# Nanobody design against a Porphyromonas DUF4248 domain-containing protein

Target sequence: MSELQFFKMVSPKGVRDTGVIPDKLPPLPEVLARNQGVKSTACLYFPDISPKSASRALRREIAGYPKLRTALEEVNWHPRKRSFTTLQLQLIVHYMGQPL

Starting nanobody, numbered sequentially along the chain: QVQLQESGGGLVQPGGSLRLSCTASESSFRIFTAGWYRQISGKERELVARIMVTRGRTDYSDSVKGRFTITRDNTKNTVYLQMNSLKRGDTAVYYCNALIFSSSSVGDIWGQGTQVTVSS

Modelled complex:
Amino acid sequence: MSELQFFKMVSPKGVRDTGVIPDKLPPLPEVLARNQGVKSTACLYFPDISPKSASRALRREIAGYPKLRTALEEVNWHPRKRSFTTLQLQLIVHYMGQPL
Amino acid sequence: QVQLQESGGGLVQPGGSLRLSCTASESSFRIFTAGWYRQISGKERELVARIMVTRGRTDYSDSVKGRFTITRDNTKNTVYLQMNSLKRGDTAVYYCNALIFSSSSVGDIWGQGTQVTVSS
């Protein structure tokens, strides 16, 4: 059991770190399109750890990257969701890059 | 216990350069994603630079773009922040944050911070 200390940075008002939905998004790779669950997506980005740990890592990535987090919030993703829409996954690819 | 060890801070004149380093203390842990944050006195911590899990994808705050470069050396388990053309407004405590892993665990770890002071 580990006591992981997740420290959230609170962005001040007016900071230009907010994410935008780009006019042009990358096409969704087939490997992501096949299963759009958070856990399935996380395993592709963090392949060397358990699926549960990978899911936690992806959620931490989203929470800790304000441009990604705010862009996803604009298209109705929130931390309790267990899957992504195609648009949400395209935003993840845009901000985090291709998996692997 | 695993820790992030930062180094490279100090006093520098405006226009000068510094290189910050952040290393995971245990060789069995690897860094997935890392970032440098700074806290200017009296303000909240803010993101400076981020290097992501996917083959070195990087992002920078607008205030440091073109002056700062974040890199990662996986063989040394180390993340660097090269800080060029430093300005008085860059004076802050700089913190490394990383998502690190081993075969059985994952952790979101912060360094203790290193002071950077830009002053003549």

All structures and binding outcomes here are computed predictions, not measurements.

## 1. R50G and L99Y

The binder is changed by R50G in CDR2 and L99Y in CDR3, and predicted binding is impaired. Neither the starting design nor this candidate has a reliable pose, so contacts cannot explain the loss. The starting design remains the parent.

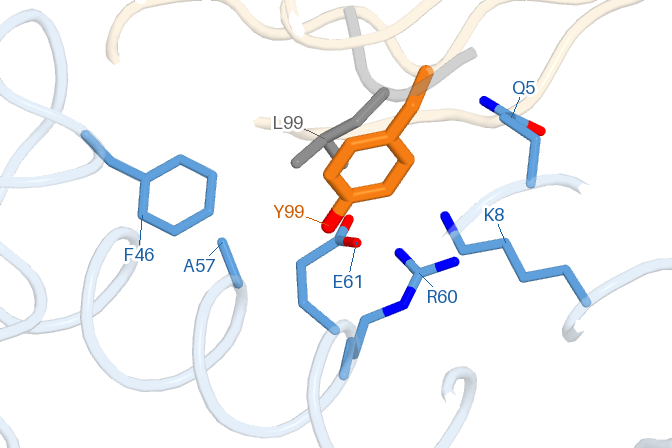
L99Y near target F46, A57, R60 and E61, with the old side chain gray, the new one orange and target residues blue. These views use one predicted model apiece and draw its polar contacts as dashes; the text goes by what most predictions agree on, which may be fewer bonds.

## 2. F32Y

Once F32Y is introduced in CDR1, the nanobody becomes a tighter binder in the prediction. A credible pose emerges, with Y32 resting against target F46 and I49 and hydrogen bonding to the D48 backbone. The added hydroxyl plausibly anchors a ring already suited to this hydrophobic patch. This candidate becomes the parent.

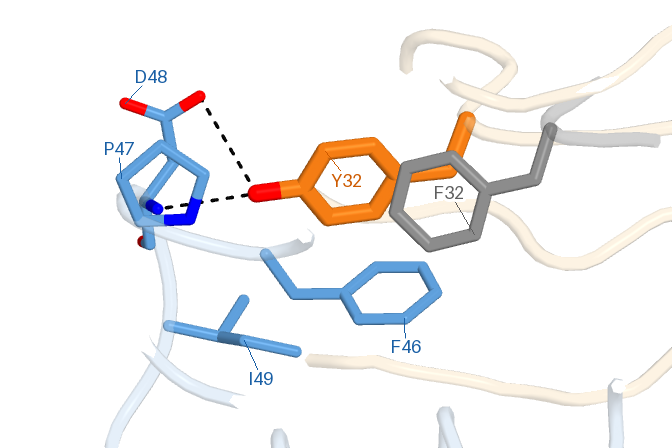
F32Y beside target F46, P47, D48 and I49.

## 3. Y32K, R50P and L99E

Introducing Y32K, R50P and L99E sharply decreases predicted affinity, and no dependable pose remains. Besides the Y32 contacts, the parent has binder R50 forming a salt bridge with target E61, bonding to the G64 backbone and lying against Y65, while binder L99 covers target F46 and A57. Charges at the hydrophobic contacts and proline at the salt bridge could each hurt. The parent stays.

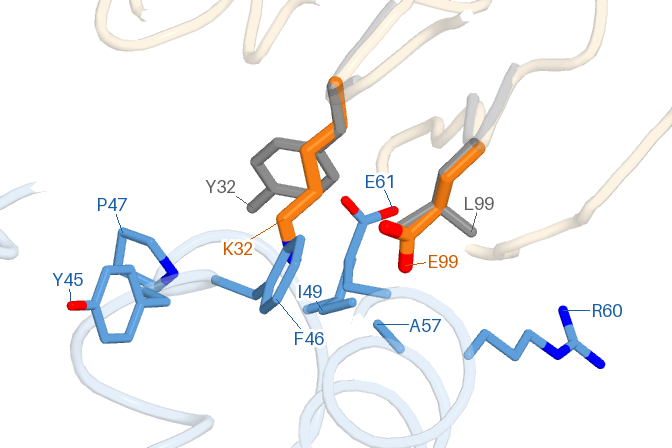
Y32K and L99E overlaid on the earlier pose, near target F46, I49, A57 and R60.

## 4. I100L and S103R

The candidate with I100L and S103R in CDR3 shows better predicted binding. Neither position touches the target consistently before or after, so any effect is probably indirect. Elsewhere, binder Y32 settles against target D48, binder T54 bonds to the target Q98 backbone, and target K67 trades packing with binder D59 for a salt bridge with binder D62. Both mutations carry forward.

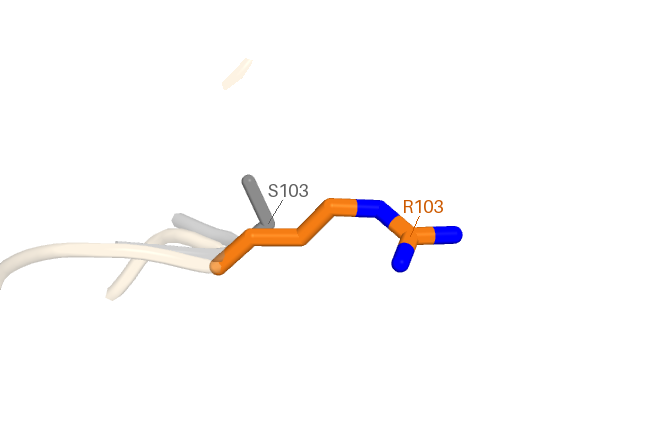
S103R with the old binder overlaid on the new pose and no target residue close enough to draw.

## 5. T54V

For T54V in CDR2, the affinity prediction points steeply down. Binder T54 hydrogen bonds to the backbone of target M96 and Q98 and sits against G97. Valine is similar in size but has no hydroxyl, and here it finds no lasting contact. The pose moves, and binder T33 loses its bond to target R60. In this setting, the lost bonds appear to go uncompensated. The parent is kept.

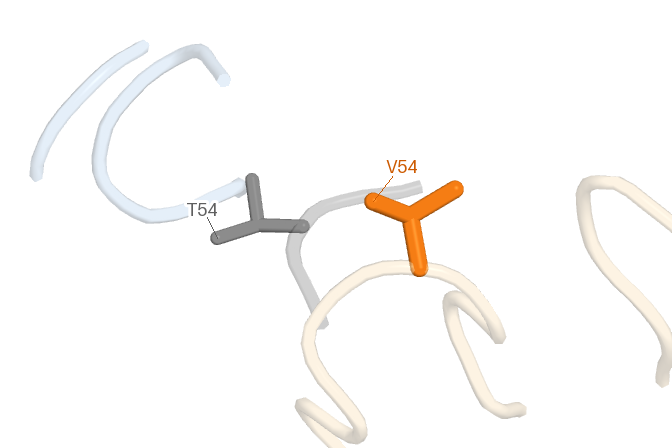
T54V with the old binder overlaid on the new pose and no target residue within drawing range.

## 6. Y32G, N97A and D108Y

The binder receives Y32G, N97A and D108Y, and predicted binding is severely impaired, with no trustworthy pose. In the parent, binder N97 hydrogen bonds to target R60 and binder D108 forms a salt bridge with it. Removing both polar partners along with the Y32 ring probably strips too much support, though the individual costs are unknown. The parent stands.

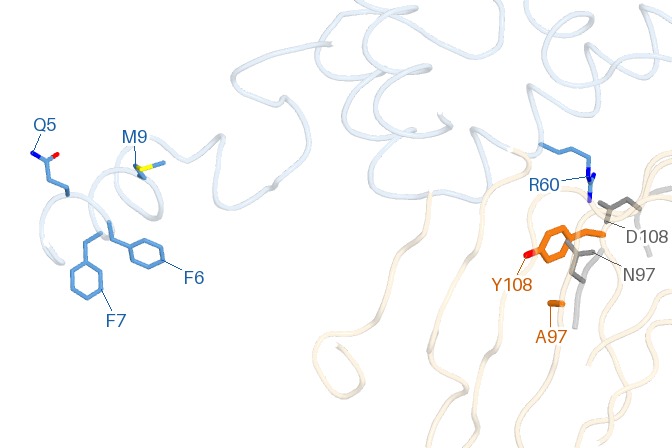
D108Y and N97A with target Q5, F6, F7, M9 and R60.

## 7. T33S

With T33S in CDR1, the nanobody is predicted to bind about as tightly as before. Binder T33 hydrogen bonds to target R60 and E61 and packs against E61. Serine keeps only the E61 bond, suggesting that the hydroxyl matters more than the methyl group. Meanwhile, binder T54 exchanges its bond to target Q98 for packing against Y45 and M96. The mutation is not adopted.

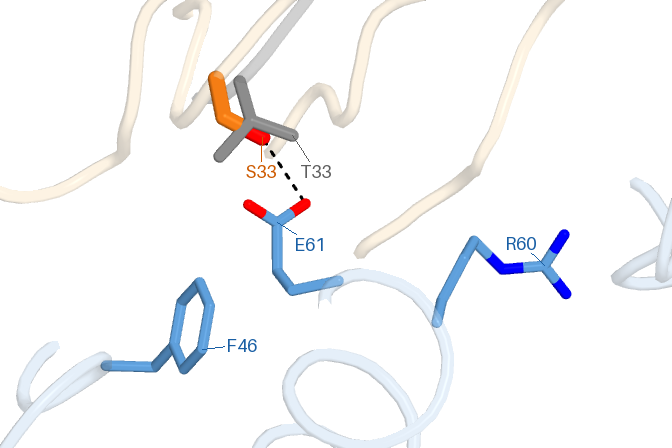
T33S beside target F46, R60 and E61.

## 8. Y32W, R50F and S104L

Introducing Y32W, R50F and S104L greatly lowers predicted affinity and leaves the pose uncertain. Tryptophan is bulkier than binder Y32 and lacks its hydroxyl, while phenylalanine cannot replace the salt bridge from binder R50 to target E61. Binder S104 previously lay against target M1. Extra hydrophobic bulk seems a poor substitute for specific polar contacts, and the parent is retained.

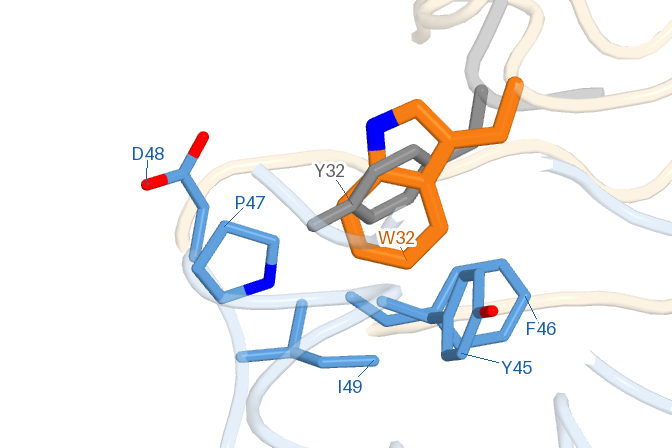
Y32W beside target Y45, F46, D48 and I49.

## 9. T54V and S105D

The candidate carrying T54V and S105D shows much poorer predicted binding. Binder V54 again loses threonine's bonds without a replacement. In CDR3, D105 only grazes target L4 and S53, where serine had no regular contact. Binder S104 and V106 reach target S53, but binder Y32 loses contacts with target D48. The result resembles T54V alone, and the parent is unchanged.

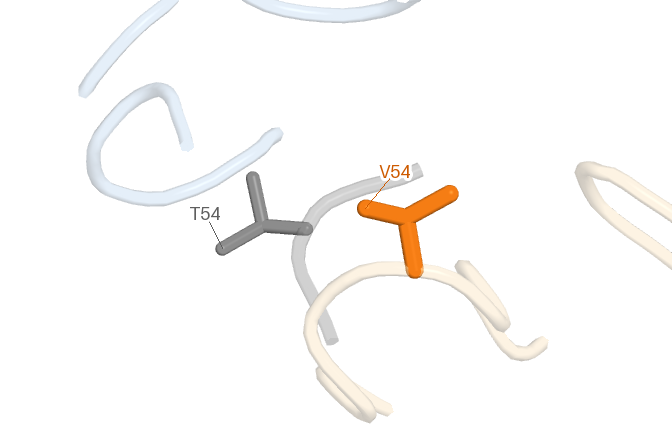
T54V with the old binder superimposed on the new pose and no target residue near enough to show.

## 10. Y32F and G107D

For Y32F with G107D, predicted affinity drops steeply. Binder F32 still meets target F46 and I49 but loses all contact with D48, and the pose changes. In CDR3, G107 brushed target L4, whereas D107 brushes R60 without forming a salt bridge. The loss fits a role for the tyrosine hydroxyl, although G107D may contribute. Neither mutation is kept.

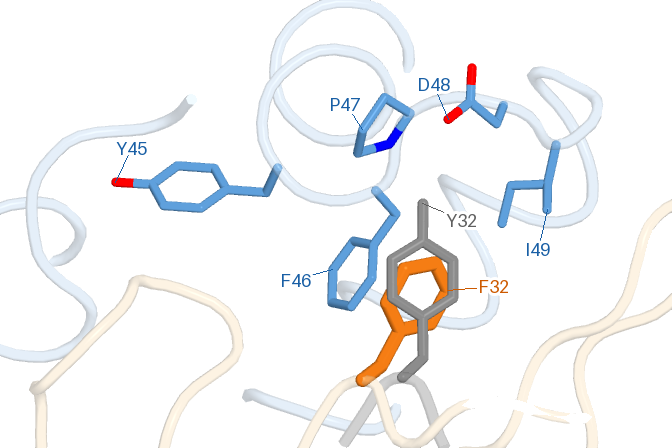
Y32F beside target Y45, F46, D48 and I49.

## 11. V53L

The binder is changed by V53L in CDR2, and a large loss of binding is predicted. Binder V53 nestles against target Y45 and F46, but leucine makes no persistent contact. The binder moves, losing bonds from its Y32 to target D48 and its T33 to target R60. This aromatic surface apparently suits a short, beta-branched side chain. The parent stays.

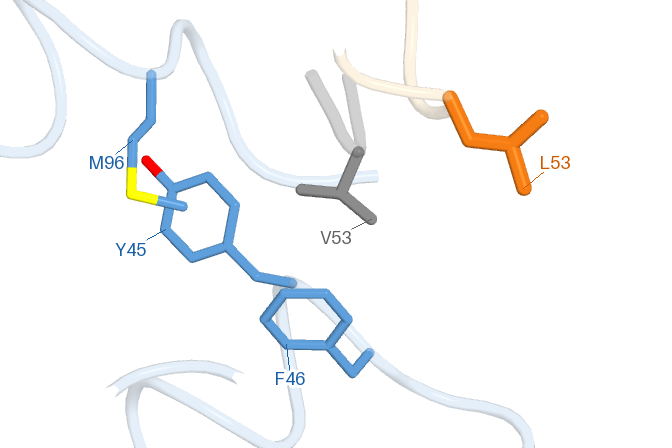
V53L near target Y45, F46 and M96.

## 12. T33S, T54V and S104D

Once T33S, T54V and S104D are introduced, the nanobody is predicted to bind more tightly. Binder D104 leaves serine's contact with target M1 for hydrogen bonds to target S50 and S53, whose hydroxyls suit a carboxylate. In the shifted pose, binder V54 gives up threonine's bonds but packs against target Y45 and G97, while binder S33 holds target E61. Binder E46 gains a salt bridge with target R16, although binder K43 brings a like charge close to it.

Alone, T33S is neutral and T54V is harmful. D104 may therefore support a pose that accommodates valine, but no candidate isolates it. All three mutations enter the new parent.

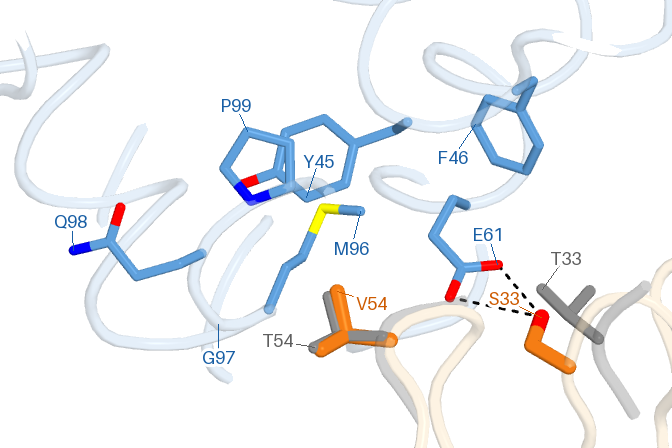
T54V and T33S with target Y45, F46, E61 and G97.

## 13. M52G, F101V and S105D

Introducing M52G, F101V and S105D decreases predicted affinity. Glycine removes the packing of binder M52 against target Y65, a plausible cost. In CDR3, F101 skims target D48 and I49, V101 skims only I49, and position 105 stays unengaged. Binder Y32 also loses target I49, and binder V54 loses target G97. The parent is retained.

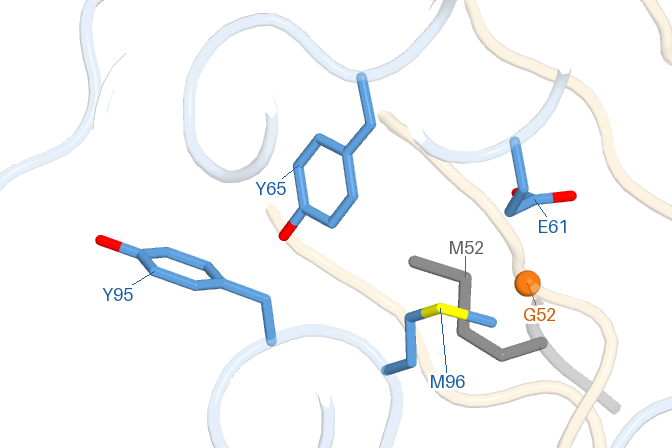
M52G near target E61, Y65, Y95 and M96.

## 14. R55G and F101V

The candidate with R55G and F101V shows poorer predicted binding. CDR2 position 55 has no stable contact in either form, and binder V101 now packs against target I49. However, the pose shifts, and binder Y32 and V54 again lose target I49 and G97, respectively. Both F101V candidates share these losses, hinting at a supporting role for phenylalanine without proving it. The parent stands.

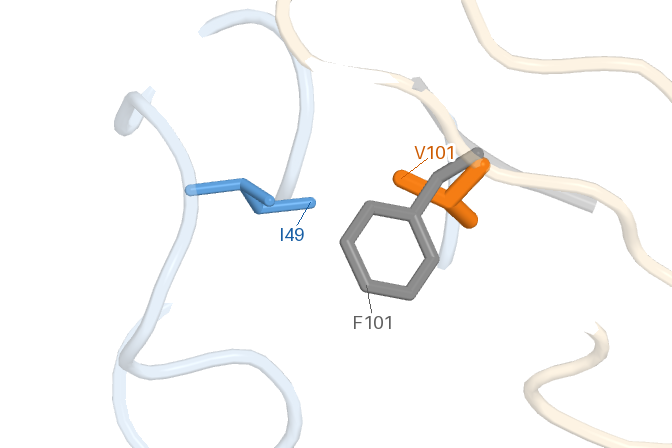
F101V beside target I49, with the old binder overlaid on the new pose.

## 15. S33K, M52Y and L99D

For S33K, M52Y and L99D, the affinity prediction falls sharply, and no convincing pose is found. In the parent, binder S33 bonds to target E61, binder M52 meets target Y65, and binder L99 covers target F46, A57 and R60. Lysine and tyrosine may crowd their sites, while aspartate would put a charge against hydrophobic surface. None is adopted.

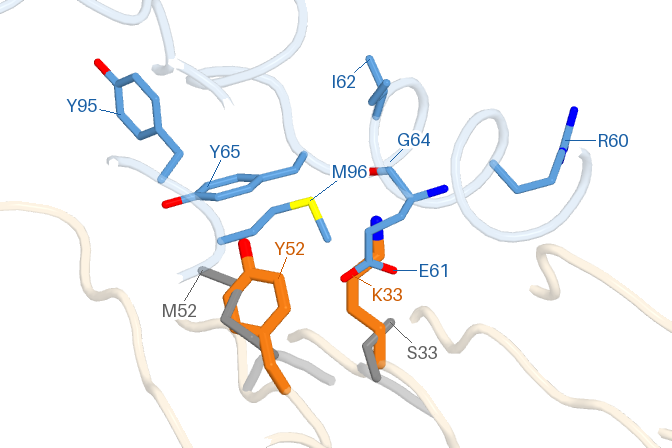
M52Y and S33K overlaid on the earlier pose, near target R60, E61 and Y65.

## 16. D59N

The binder is changed by D59N in CDR2, and predicted binding is greatly impaired, leaving no reliable pose. Binder D59 packs against target Y65 and K67, hydrogen bonding to the former and forming a salt bridge with the latter. Asparagine preserves the size but removes the charge, so the carboxylate appears important. The parent is kept.

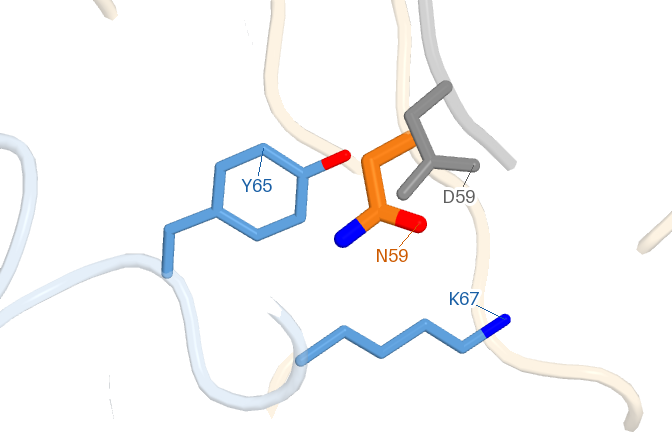
D59N beside target Y65 and K67.

## Final design

Candidate 12 is the best design, carrying F32Y, T33S, T54V, I100L, S103R and S104D. Its predicted binding is far better than that of the start, and its modelled interface is moderately confident.

Final sequence: QVQLQESGGGLVQPGGSLRLSCTASESSFRIYSAGWYRQISGKERELVARIMVVRGRTDYSDSVKGRFTITRDNTKNTVYLQMNSLKRGDTAVYYCNALLFSRDSVGDIWGQGTQVTVSS

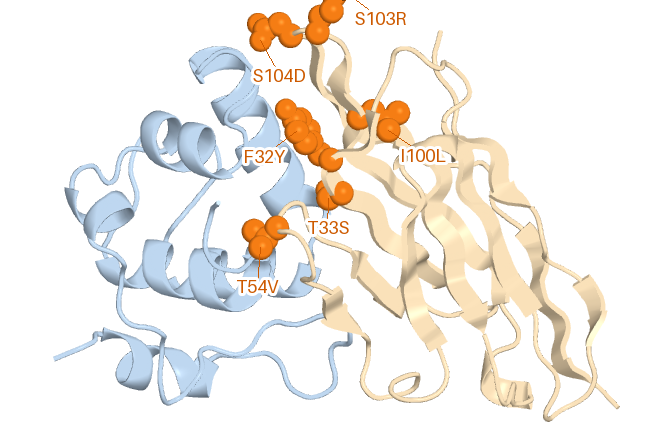
The final complex, with the target pale blue, the binder pale orange and side chains that differ from the start as orange spheres.

## What the target wants

The predictions favor close-fitting hydrophobic residues around target Y45, F46 and I49: valine at binder 53, leucine at 99, and tyrosine at 32, whose hydroxyl can reach target D48. They also favor complementary charges, with binder R50 facing target E61, D59 facing K67, and D108 facing R60. A small hydroxyl-bearing residue suits binder 33, and binder M52 covers target Y65. Single mutations support positions 32, 33, 53 and 59, while the others rest on contacts and combined changes.

Binder D104 is favored beside target S50 and S53 in combination with S33 and V54, and valine at 54 fares well only in that combination. The models argue against neutralizing binder D59, lengthening V53, removing the Y32 hydroxyl, or placing charges at the hydrophobic contacts.